The target is Cupin, from Halobacteria.

Target sequence: MADSTEVDELVVTELSDTNSTAVEAGRTESVDLSDVSVTRATKEPEWGTDGDRGGAEPDYCQNAHDIYVVSGTLGLELDDGTRTEITAGCAATIPPGHSGWTVGDERLVYLEFDPSE

Starting minibinder sequence: SEEAKEIFRRVKAKGRKEFPNAQAWQLFKMINEYIGARVIGKIIREFSEEEMEEEIRREFYKYVLDPEKYEDVLERIIEIFKEVREEVRQ

Folding the sequences together gives this model.
């Protein structure tokens, strides 16, 4: 009997132009693994929030993110006023209620992980 | 507002069920993010269906380089918004 552990298959897939979407100020490349998807986001220095939004409340992102910063620096503001910068080599969980931007002149590259289920 | 956040969550939940691959899911998340929680309630409750569709298409074409590749995703996004709109207007 050639029985093997079919539930533990090796999955290898490449982040490349074939699964890439060009967007304003950047691009994303997304692939599926077994239990998680991986997105590589590339954000140009111009990416992010521009200036004051006037008298209306800011429109913070309501998605949560689990990320790893590959290169560059992610600027982040939470809706409680907390501001921080996440540098290359750091992993982070970003809660709903945030705004982000690319810090400085270096292109930001980060990975994002989403559960498949 | 709490209502707007609930609408946002409902749209996101439907999108999670409808988009089986990472690329389509990421496109949906991006559009939902740029529309935003405060605006999403307004376009669903206050816009005509045609105005809502136009807003969704405008955001999609603004951000997507090759929209012909993703027209089926765009149509599914619009359907999700229509479903939530029907639910909240009852």
């Amino acid at each position: 009997m050639a029985d093997s552990t079919e539930v533990d298959e090796l999955v290898v897939t490449e982040l490349s132009d074939t699964n890439s979407t060009a967007v304003e100020a950047g691009r994303t490349e997304s692939v599926d693994l077994s239990d998680v998807s991986v997105t590589r986001a590339t954000k140009e220095p111009e990416w992010g929030t521009d200036g004051d939004r006037g008298g209306a409340e800011p429109d913070y992102c309501q998605n949560a993110h689990d990320i790893y910063v590959v290169s560059g620096t992610l600027g982040l503001e939470l809706d409680d006023g907390t501001r921080t910068e996440i540098t290359a080599g750091c992993a982070a969980t970003i809660p709903p209620g945030h705004s982000g931007w690319t810090v400085g002149d270096e292109r930001l590259v980060y990975l994002e992980f989403d559960p498949s289920e | 507002s709490e209502e707007a956040k609930e609408i946002f969550r409902r749209v996101k939940a439907k999108g999670r069920k409808e988009f089986p691959n990472a690329q389509a899911w990421q496109l949906f998340k991006m559009i939902n993010e740029y529309i935003g929680a405060r605006v999403i309630g307004k376009i669903i409750r206050e816009f005509s269906e045609e105005e809502m569709e136009e807003e969704i298409r405008r955001e999609f074409y603004k951000y997507v380089l090759d929209p012909e590749k993703y027209e089926d995703v765009l149509e599914r996004i619009i359907e999700i918004f229509k479903e939530v709109r029907e639910e909240v207007r009852q």

Every structure and binding outcome here is a computational prediction, and none comes from a laboratory measurement.

What happens if the starting design takes A22D+L27K+R38K, in its second and third helices?

Prediction: Computed binding goes down, so the starting design remains the current lead. In it, binder Ala22 rests against target Ser30 and Val31, with a backbone hydrogen bond to Asp32. Binder Leu27 lies on target Thr21, and binder Arg38 hydrogen-bonds to the backbone of target Glu57. The variant cannot be placed reliably. An aspartate near target Asp32 may be repelled, but any of the substitutions could be responsible.

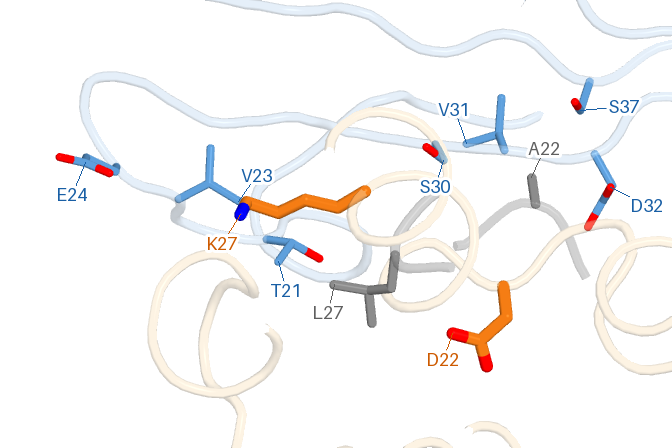
A22D and L27K laid onto the earlier design's pose, with old side chains gray, new ones orange and target residues, including Thr21, Ser30, Val31 and Asp32, blue. These views use one predicted model apiece and draw its polar contacts as dashes; a bond that most other predictions lack is treated as absent in the text.

How does Y70L, in the binder's fifth helix, fare on its own?

Prediction: Predicted affinity is lower. Binder Tyr70 only grazes target Ser20 and Thr21, yet with leucine there the model finds no dependable binding arrangement. The ring or its hydroxyl may matter more than such light contact suggests.

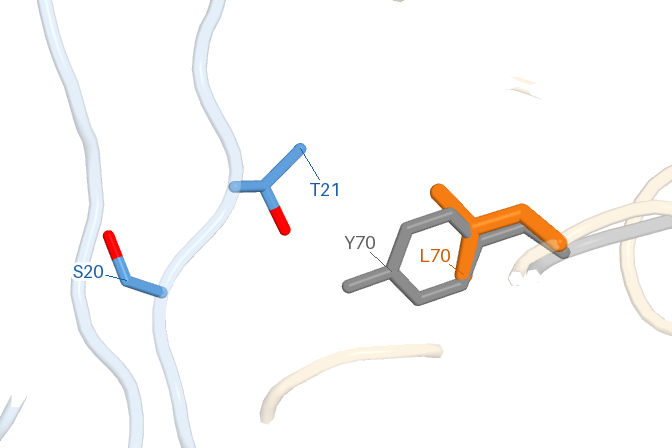
Y70L beside target Ser20 and Thr21.

Does a smaller aromatic ring in the second helix, W25H, make a difference?

Prediction: Computed binding is about the same, and the current lead keeps its tryptophan. Binder Trp25 brushes target Asp114, while histidine makes no lasting contact with the target. The large ring appears to contribute little here.

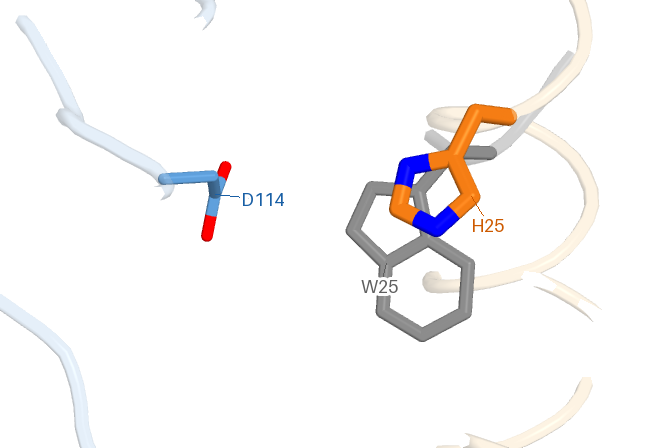
W25H near target Asp114.

What follows from P20K+N21H+D66E, all in the binder's loops?

Prediction: The predicted effect is positive, and this variant becomes the current lead. Binder Lys20 and Glu66 lightly touch target Asp32 and Ala22 respectively, where the old residues had no persistent contact. Binder His21 skims target Asp32, as the asparagine did. Elsewhere, binder Arg16 gains a salt bridge to target Glu117, and binder Trp25 settles against target Asp114. A positive charge near Asp32 could help, though this step cannot separate the substitutions.

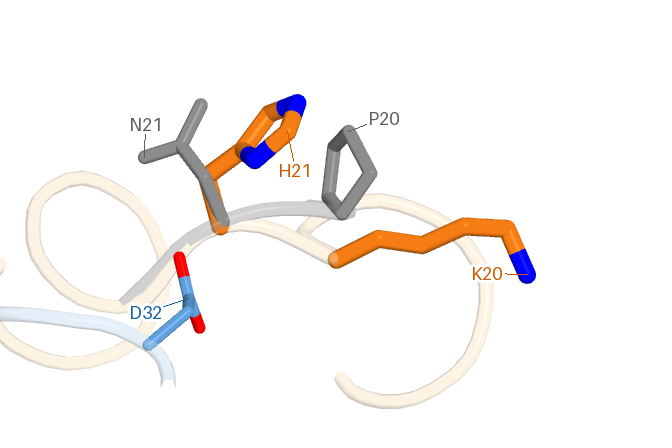
N21H and P20K with target Asp32.

Suppose a lysine in the second helix becomes histidine, K29H: what then?

Prediction: Computed binding goes down sharply. Binder Lys29 lies against target Asn63 and forms salt bridges with Glu112 and Asp114, whereas the histidine variant yields no trustworthy complex. Histidine is shorter and mostly uncharged at neutral pH, so it probably cannot satisfy this acidic patch. Since nothing else changes, the loss belongs to this position.

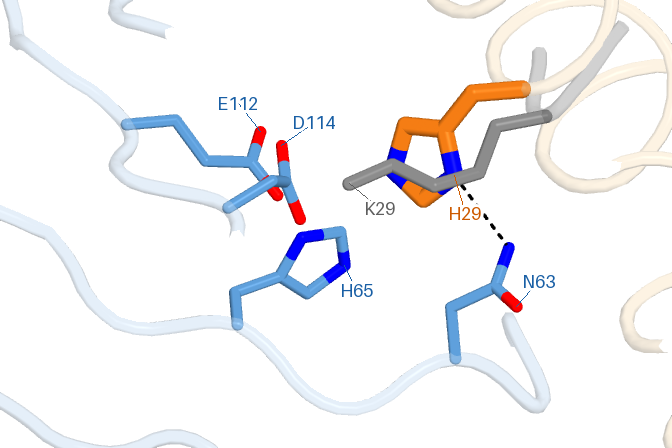
K29H among target Asn63, His65, Glu112 and Asp114.

Where does F8Y+A22H, in the first and second helices, take the design?

Prediction: It is expected to be a much weaker binder. In the current lead, binder Phe8 leans on target Gln62, and binder Ala22 fits against target Ser30 and Val31. The variant's position on the target is uncertain. A histidine ring may crowd the site that holds alanine's methyl group, but the hydroxyl added at position 8 could also play a part.

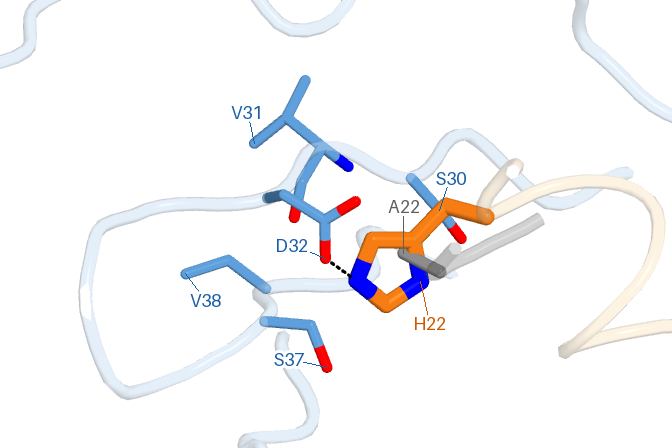
A22H with target Ser30, Val31, Asp32, Ser37 and Val38.

And H21N+A22H+Q23M, where a loop runs into the second helix?

Prediction: Predicted affinity is far lower, and the model cannot settle on a bound structure. In the current lead, binder His21 just reaches target Asp32, while binder Gln23 sits against target Asn19 and hydrogen-bonds to Thr21. Methionine has similar reach but lacks the amide for that bond. Histidine at position 22 is shared with the previous step, which makes it a suspect without isolating it.

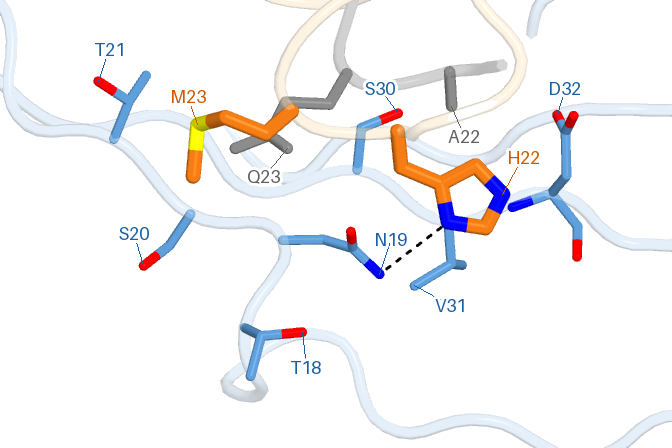
A22H and Q23M near target Asn19, Thr21, Ser30, Val31 and Asp32.

What if alanines in the second and third helices become aromatic, A22Y+A37F?

Prediction: The predicted effect is strongly negative. Binder Ala37 has only a glancing contact with target Gln62, while binder Ala22 lies close enough to the target strand for its backbone to bond to Asp32. No convincing fit emerges for the variant. Either ring could be in the way, and bulk at position 22 would agree with the earlier steps.

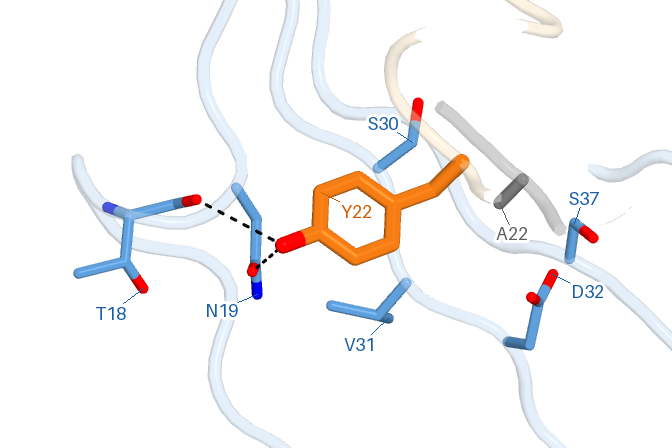
A22Y with target residues including Ser30, Val31, Asp32 and Ser37.

What comes of E66D, which returns a loop position to its starting residue?

Prediction: Predicted affinity is essentially unchanged, and Glu66 stays in the current lead. Either acid makes only faint contact with target Ala22. Binder Arg38 gains a hydrogen bond to the backbone of target Glu57, while binder Arg16 loses its salt bridge to target Glu117 and binder Trp25 its packing against target Asp114. The earlier loop improvement therefore seems not to depend on glutamate here.

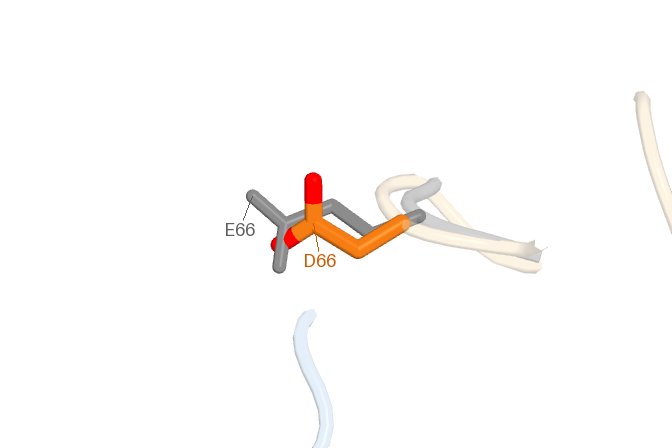
E66D, with no target residue close enough to be drawn.

How does the design respond to R38N+Y63K, in the third and fourth helices?

Prediction: Computed binding holds roughly level, so neither substitution is carried forward. Binder Arg38 only brushes target Glu57, whereas Asn38 packs against target Asp59 and hydrogen-bonds to it. Binder Lys63 keeps the tyrosine's backbone bond and packing with target Glu24 and adds a salt bridge. Meanwhile, binder Tyr70 loses a hydrogen bond to target Thr21. New polar contacts need not bring a net gain, perhaps because the groups must shed water to form them.

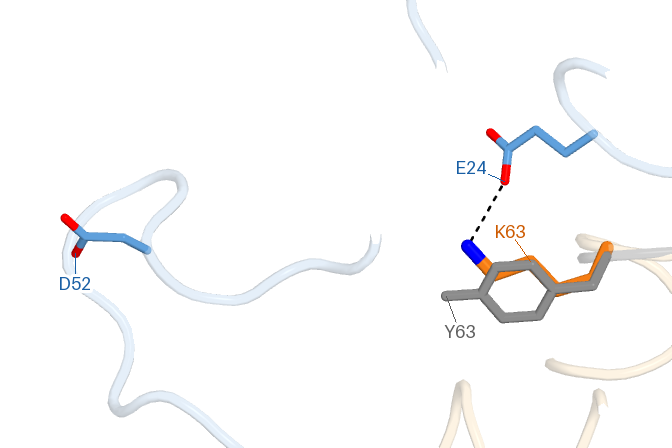
Y63K with target Glu24 and Asp52.

What should we expect from A22K+Y34W+E66F, spanning the second helix and a loop?

Prediction: This variant is expected to be a far weaker binder, and its placement is unresolved. In the current lead, binder Tyr34 and Glu66 are in marginal contact with target Trp47 and Ala22 respectively. Lysine at binder position 22 might seem suited to target Asp32, but variants with either charge there fare worse. Size is a plausible common cause, although the accompanying substitutions cloud the comparison.

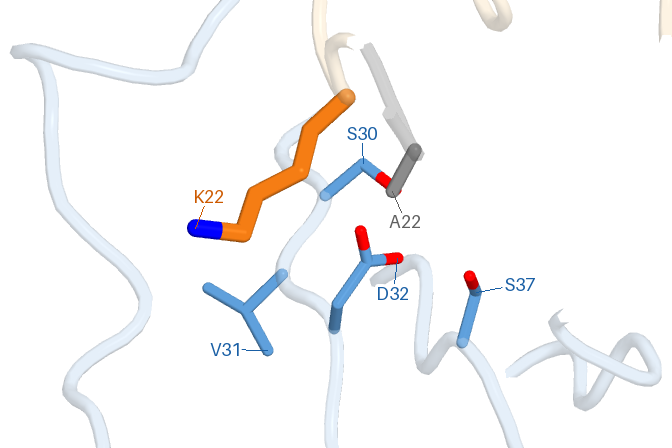
A22K beside target Ser30, Val31, Asp32 and Ser37.

What does M52D do in the fourth helix?

Prediction: Computed binding goes down steeply. Binder Met52 has no sustained contact with the target, so interface contacts do not explain why the variant lacks a credible bound structure. Methionine may help the binder's helices pack together, a job for which aspartate, charged and a poor helix former, is ill suited.

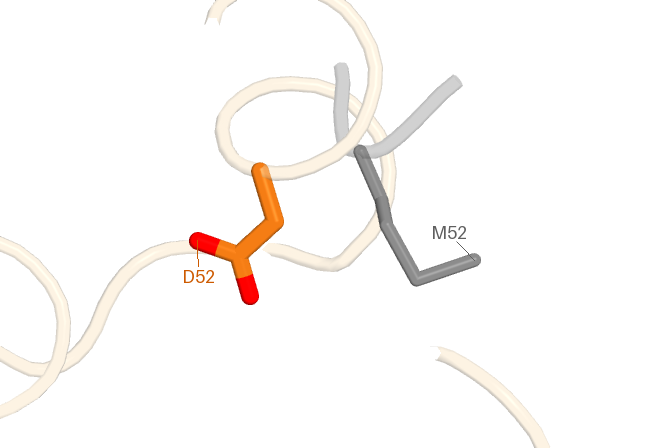
M52D, with no target residue within drawing range.

Now consider arginines in a loop and the third helix: how does K20R+V39R compare?

Prediction: Predicted affinity is much higher, making this the current lead. Binder Arg20 grazes target Asp32 as lysine did, and binder Arg39 lightly meets target Asp59, where valine had no regular partner. Elsewhere, binder Phe8 gains packing with target Asn63, binder Met30 with target Thr28, and binder Tyr34 hydrogen-bonds to target Glu24. The salt bridge from binder Arg16 to target Glu117 disappears, as does the packing of binder Trp25 and Lys29 against target Asp114 and Asn63 respectively. Extra positive charge may suit this acidic surface and shift how the binder sits, but neither arginine can be credited alone.

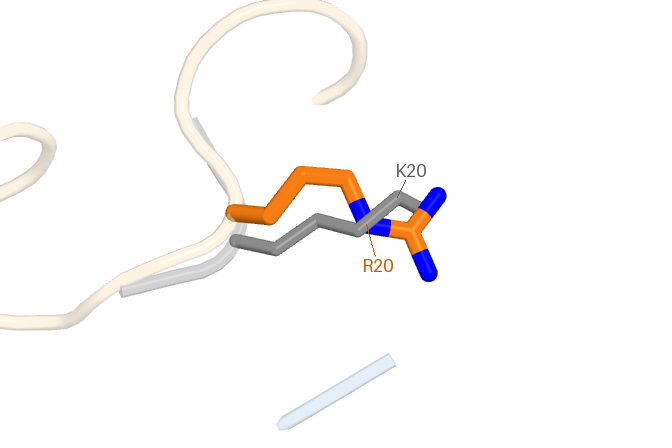
K20R, with no target residue near enough to appear.

Does restoring the loop's original asparagine, H21N, change anything?

Prediction: The predicted effect is about neutral, and the current lead retains His21. Both residues sit at the edge of contact with target Asp32. Binder Arg16 regains its salt bridge to target Glu117 and binder Ala37 packs against target Gln62, without evident benefit. Together with E66D, this hints that position 20 drove the earlier loop improvement, though P20K is never tested alone.

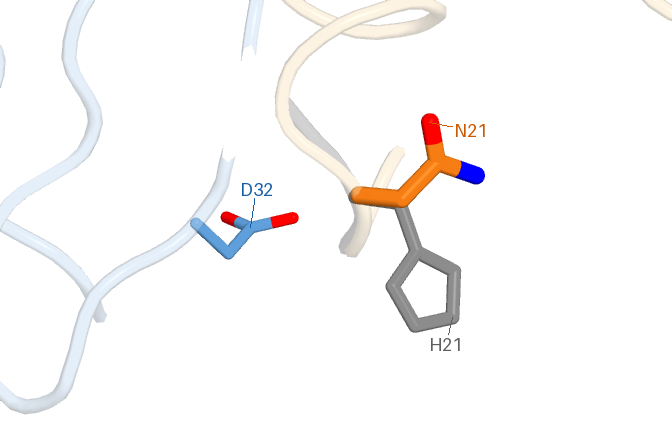
H21N next to target Asp32.

Which way does M30W+R39I, in the second and third helices, move things?

Prediction: Computed binding goes down a long way, and no reliable arrangement is found. In the current lead, binder Met30 rests on target Thr28 and binder Arg39 lies just within reach of target Asp59. Rigid tryptophan may not fit where flexible methionine does, and isoleucine removes a positive charge near an acid. Either could account for the loss.

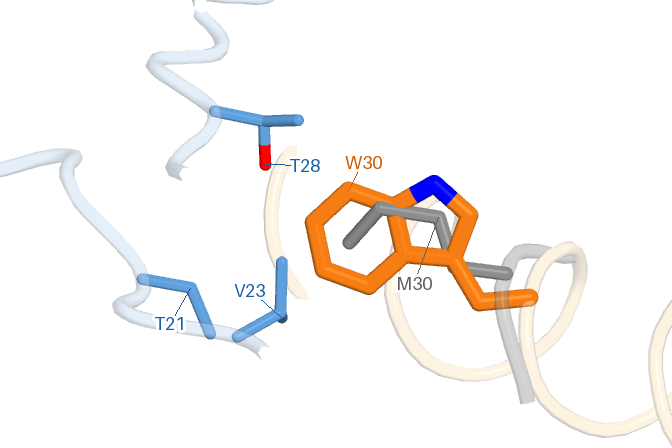
M30W with target Thr21, Val23 and Thr28.

What about K29M+E33A+L65V, in the second helix and a loop?

Prediction: The predicted effect is large and negative. Binder Met29 packs against target Asn63 but lacks lysine's salt bridges to Glu112 and Asp114. Binder Ala33 still touches target Cys61 but gives up glutamate's packing and hydrogen bond with Asn63. Binder Val65 preserves leucine's backbone bond to target Ala22 and its packing with Ala22 and Val23. Farther off, binder Arg16 gains a salt bridge to target Glu117, and binder Arg38 stops packing against target Glu57. The lost polar contacts are the likeliest cause, in keeping with K29H.

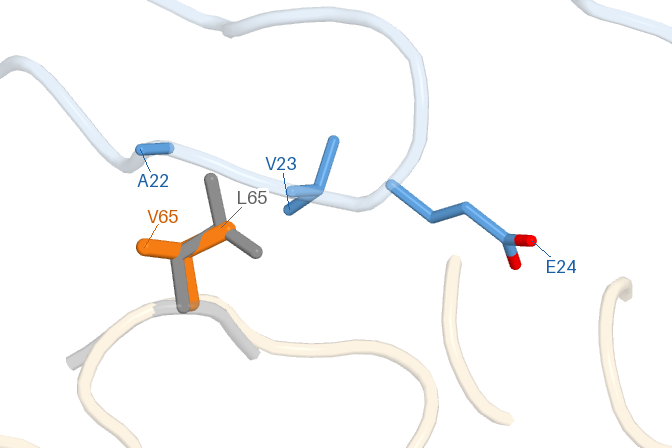
L65V alongside target Ala22, Val23 and Glu24.

How do neighbouring rings in the second helix, A22H+Q23Y, affect the design?

Prediction: Predicted affinity is much lower, with no well-defined complex. In the current lead, binder Ala22 sits on target Ser30 and Val31, while binder Gln23 contacts target Asn19 and hydrogen-bonds to Thr21 and the backbone of Ser20. Larger side chains could push this helix away from the target and disrupt those bonds, though their separate effects are unknown.

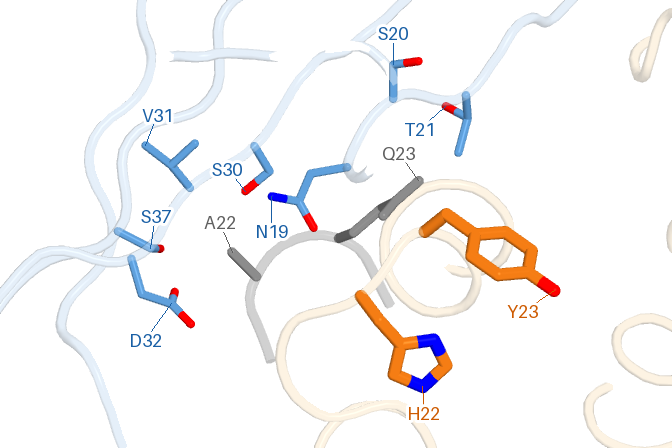
Q23Y and A22H with target residues including Asn19, Ser20, Thr21, Ser30 and Asp32.

What is the effect of K12M, in the first helix?

Prediction: The variant is expected to be a stronger binder and becomes the current lead. Binder Lys12 packs against target Asn63 and hydrogen-bonds to it, whereas methionine hardly reaches that residue, so the contacts do not explain the gain. One possibility is that an uncharged side chain is easier to shield from water at this spot.

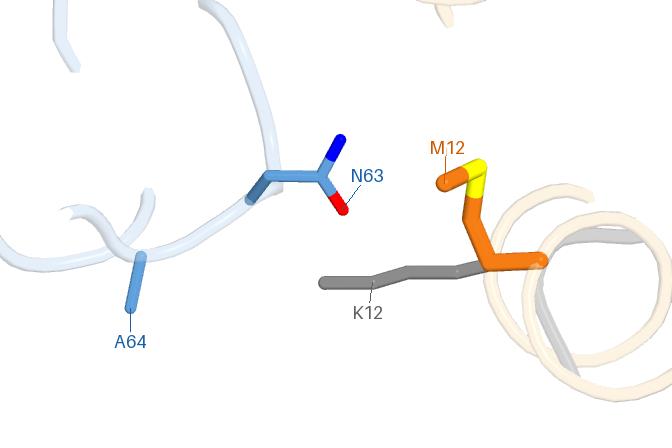
K12M near target Asn63 and Ala64.

The best design in the series carries K12M+P20R+N21H+V39R+D66E relative to the start. Its predicted affinity is far higher than the starting design's, and its interface is modelled with confidence.

Final sequence: SEEAKEIFRRVMAKGRKEFRHAQAWQLFKMINEYIGARRIGKIIREFSEEEMEEEIRREFYKYVLEPEKYEDVLERIIEIFKEVREEVRQ

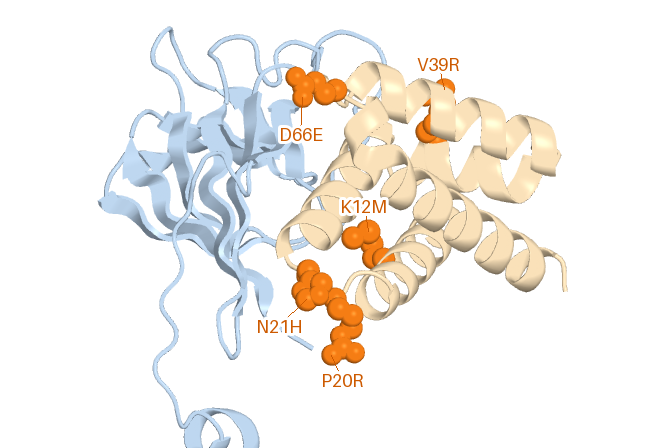
The whole final complex, with the target pale blue, the binder pale orange and side chains that differ from the start as orange spheres.

So what does this target want from a binder? The predictions favor a second helix that fits closely and meets the target's acids with positive charge. The clearest case is binder Lys29, paired with target Glu112 and Asp114. They also favor a small Ala22 against target Ser30 and Val31, a hydrogen-bonding Gln23 at target Ser20 and Thr21, a flexible Met30 on target Thr28, and Glu33 at target Asn63, although these positions are changed only in combinations.

Around that helix, binder Phe8 covers target Gln62 and Asn63, and binder Tyr70, preferred over leucine, meets target Ser20 and Thr21. Binder positions 63 and 65 bond backbone to backbone with target Glu24 and Ala22, and keep those bonds with the other side chains tried. The backbone of binder positions 37 to 39 engages target Asp59. Methionine is favored over lysine at binder position 12, as are arginines at 20 and 39 taken together, while 21, 25 and 66 tolerate the single substitutions tested.

The predictions argue against bulk or charge at binder position 22, removing the positive charge at 29, and replacing Met52 with aspartate, even though that residue makes no lasting contact with the target.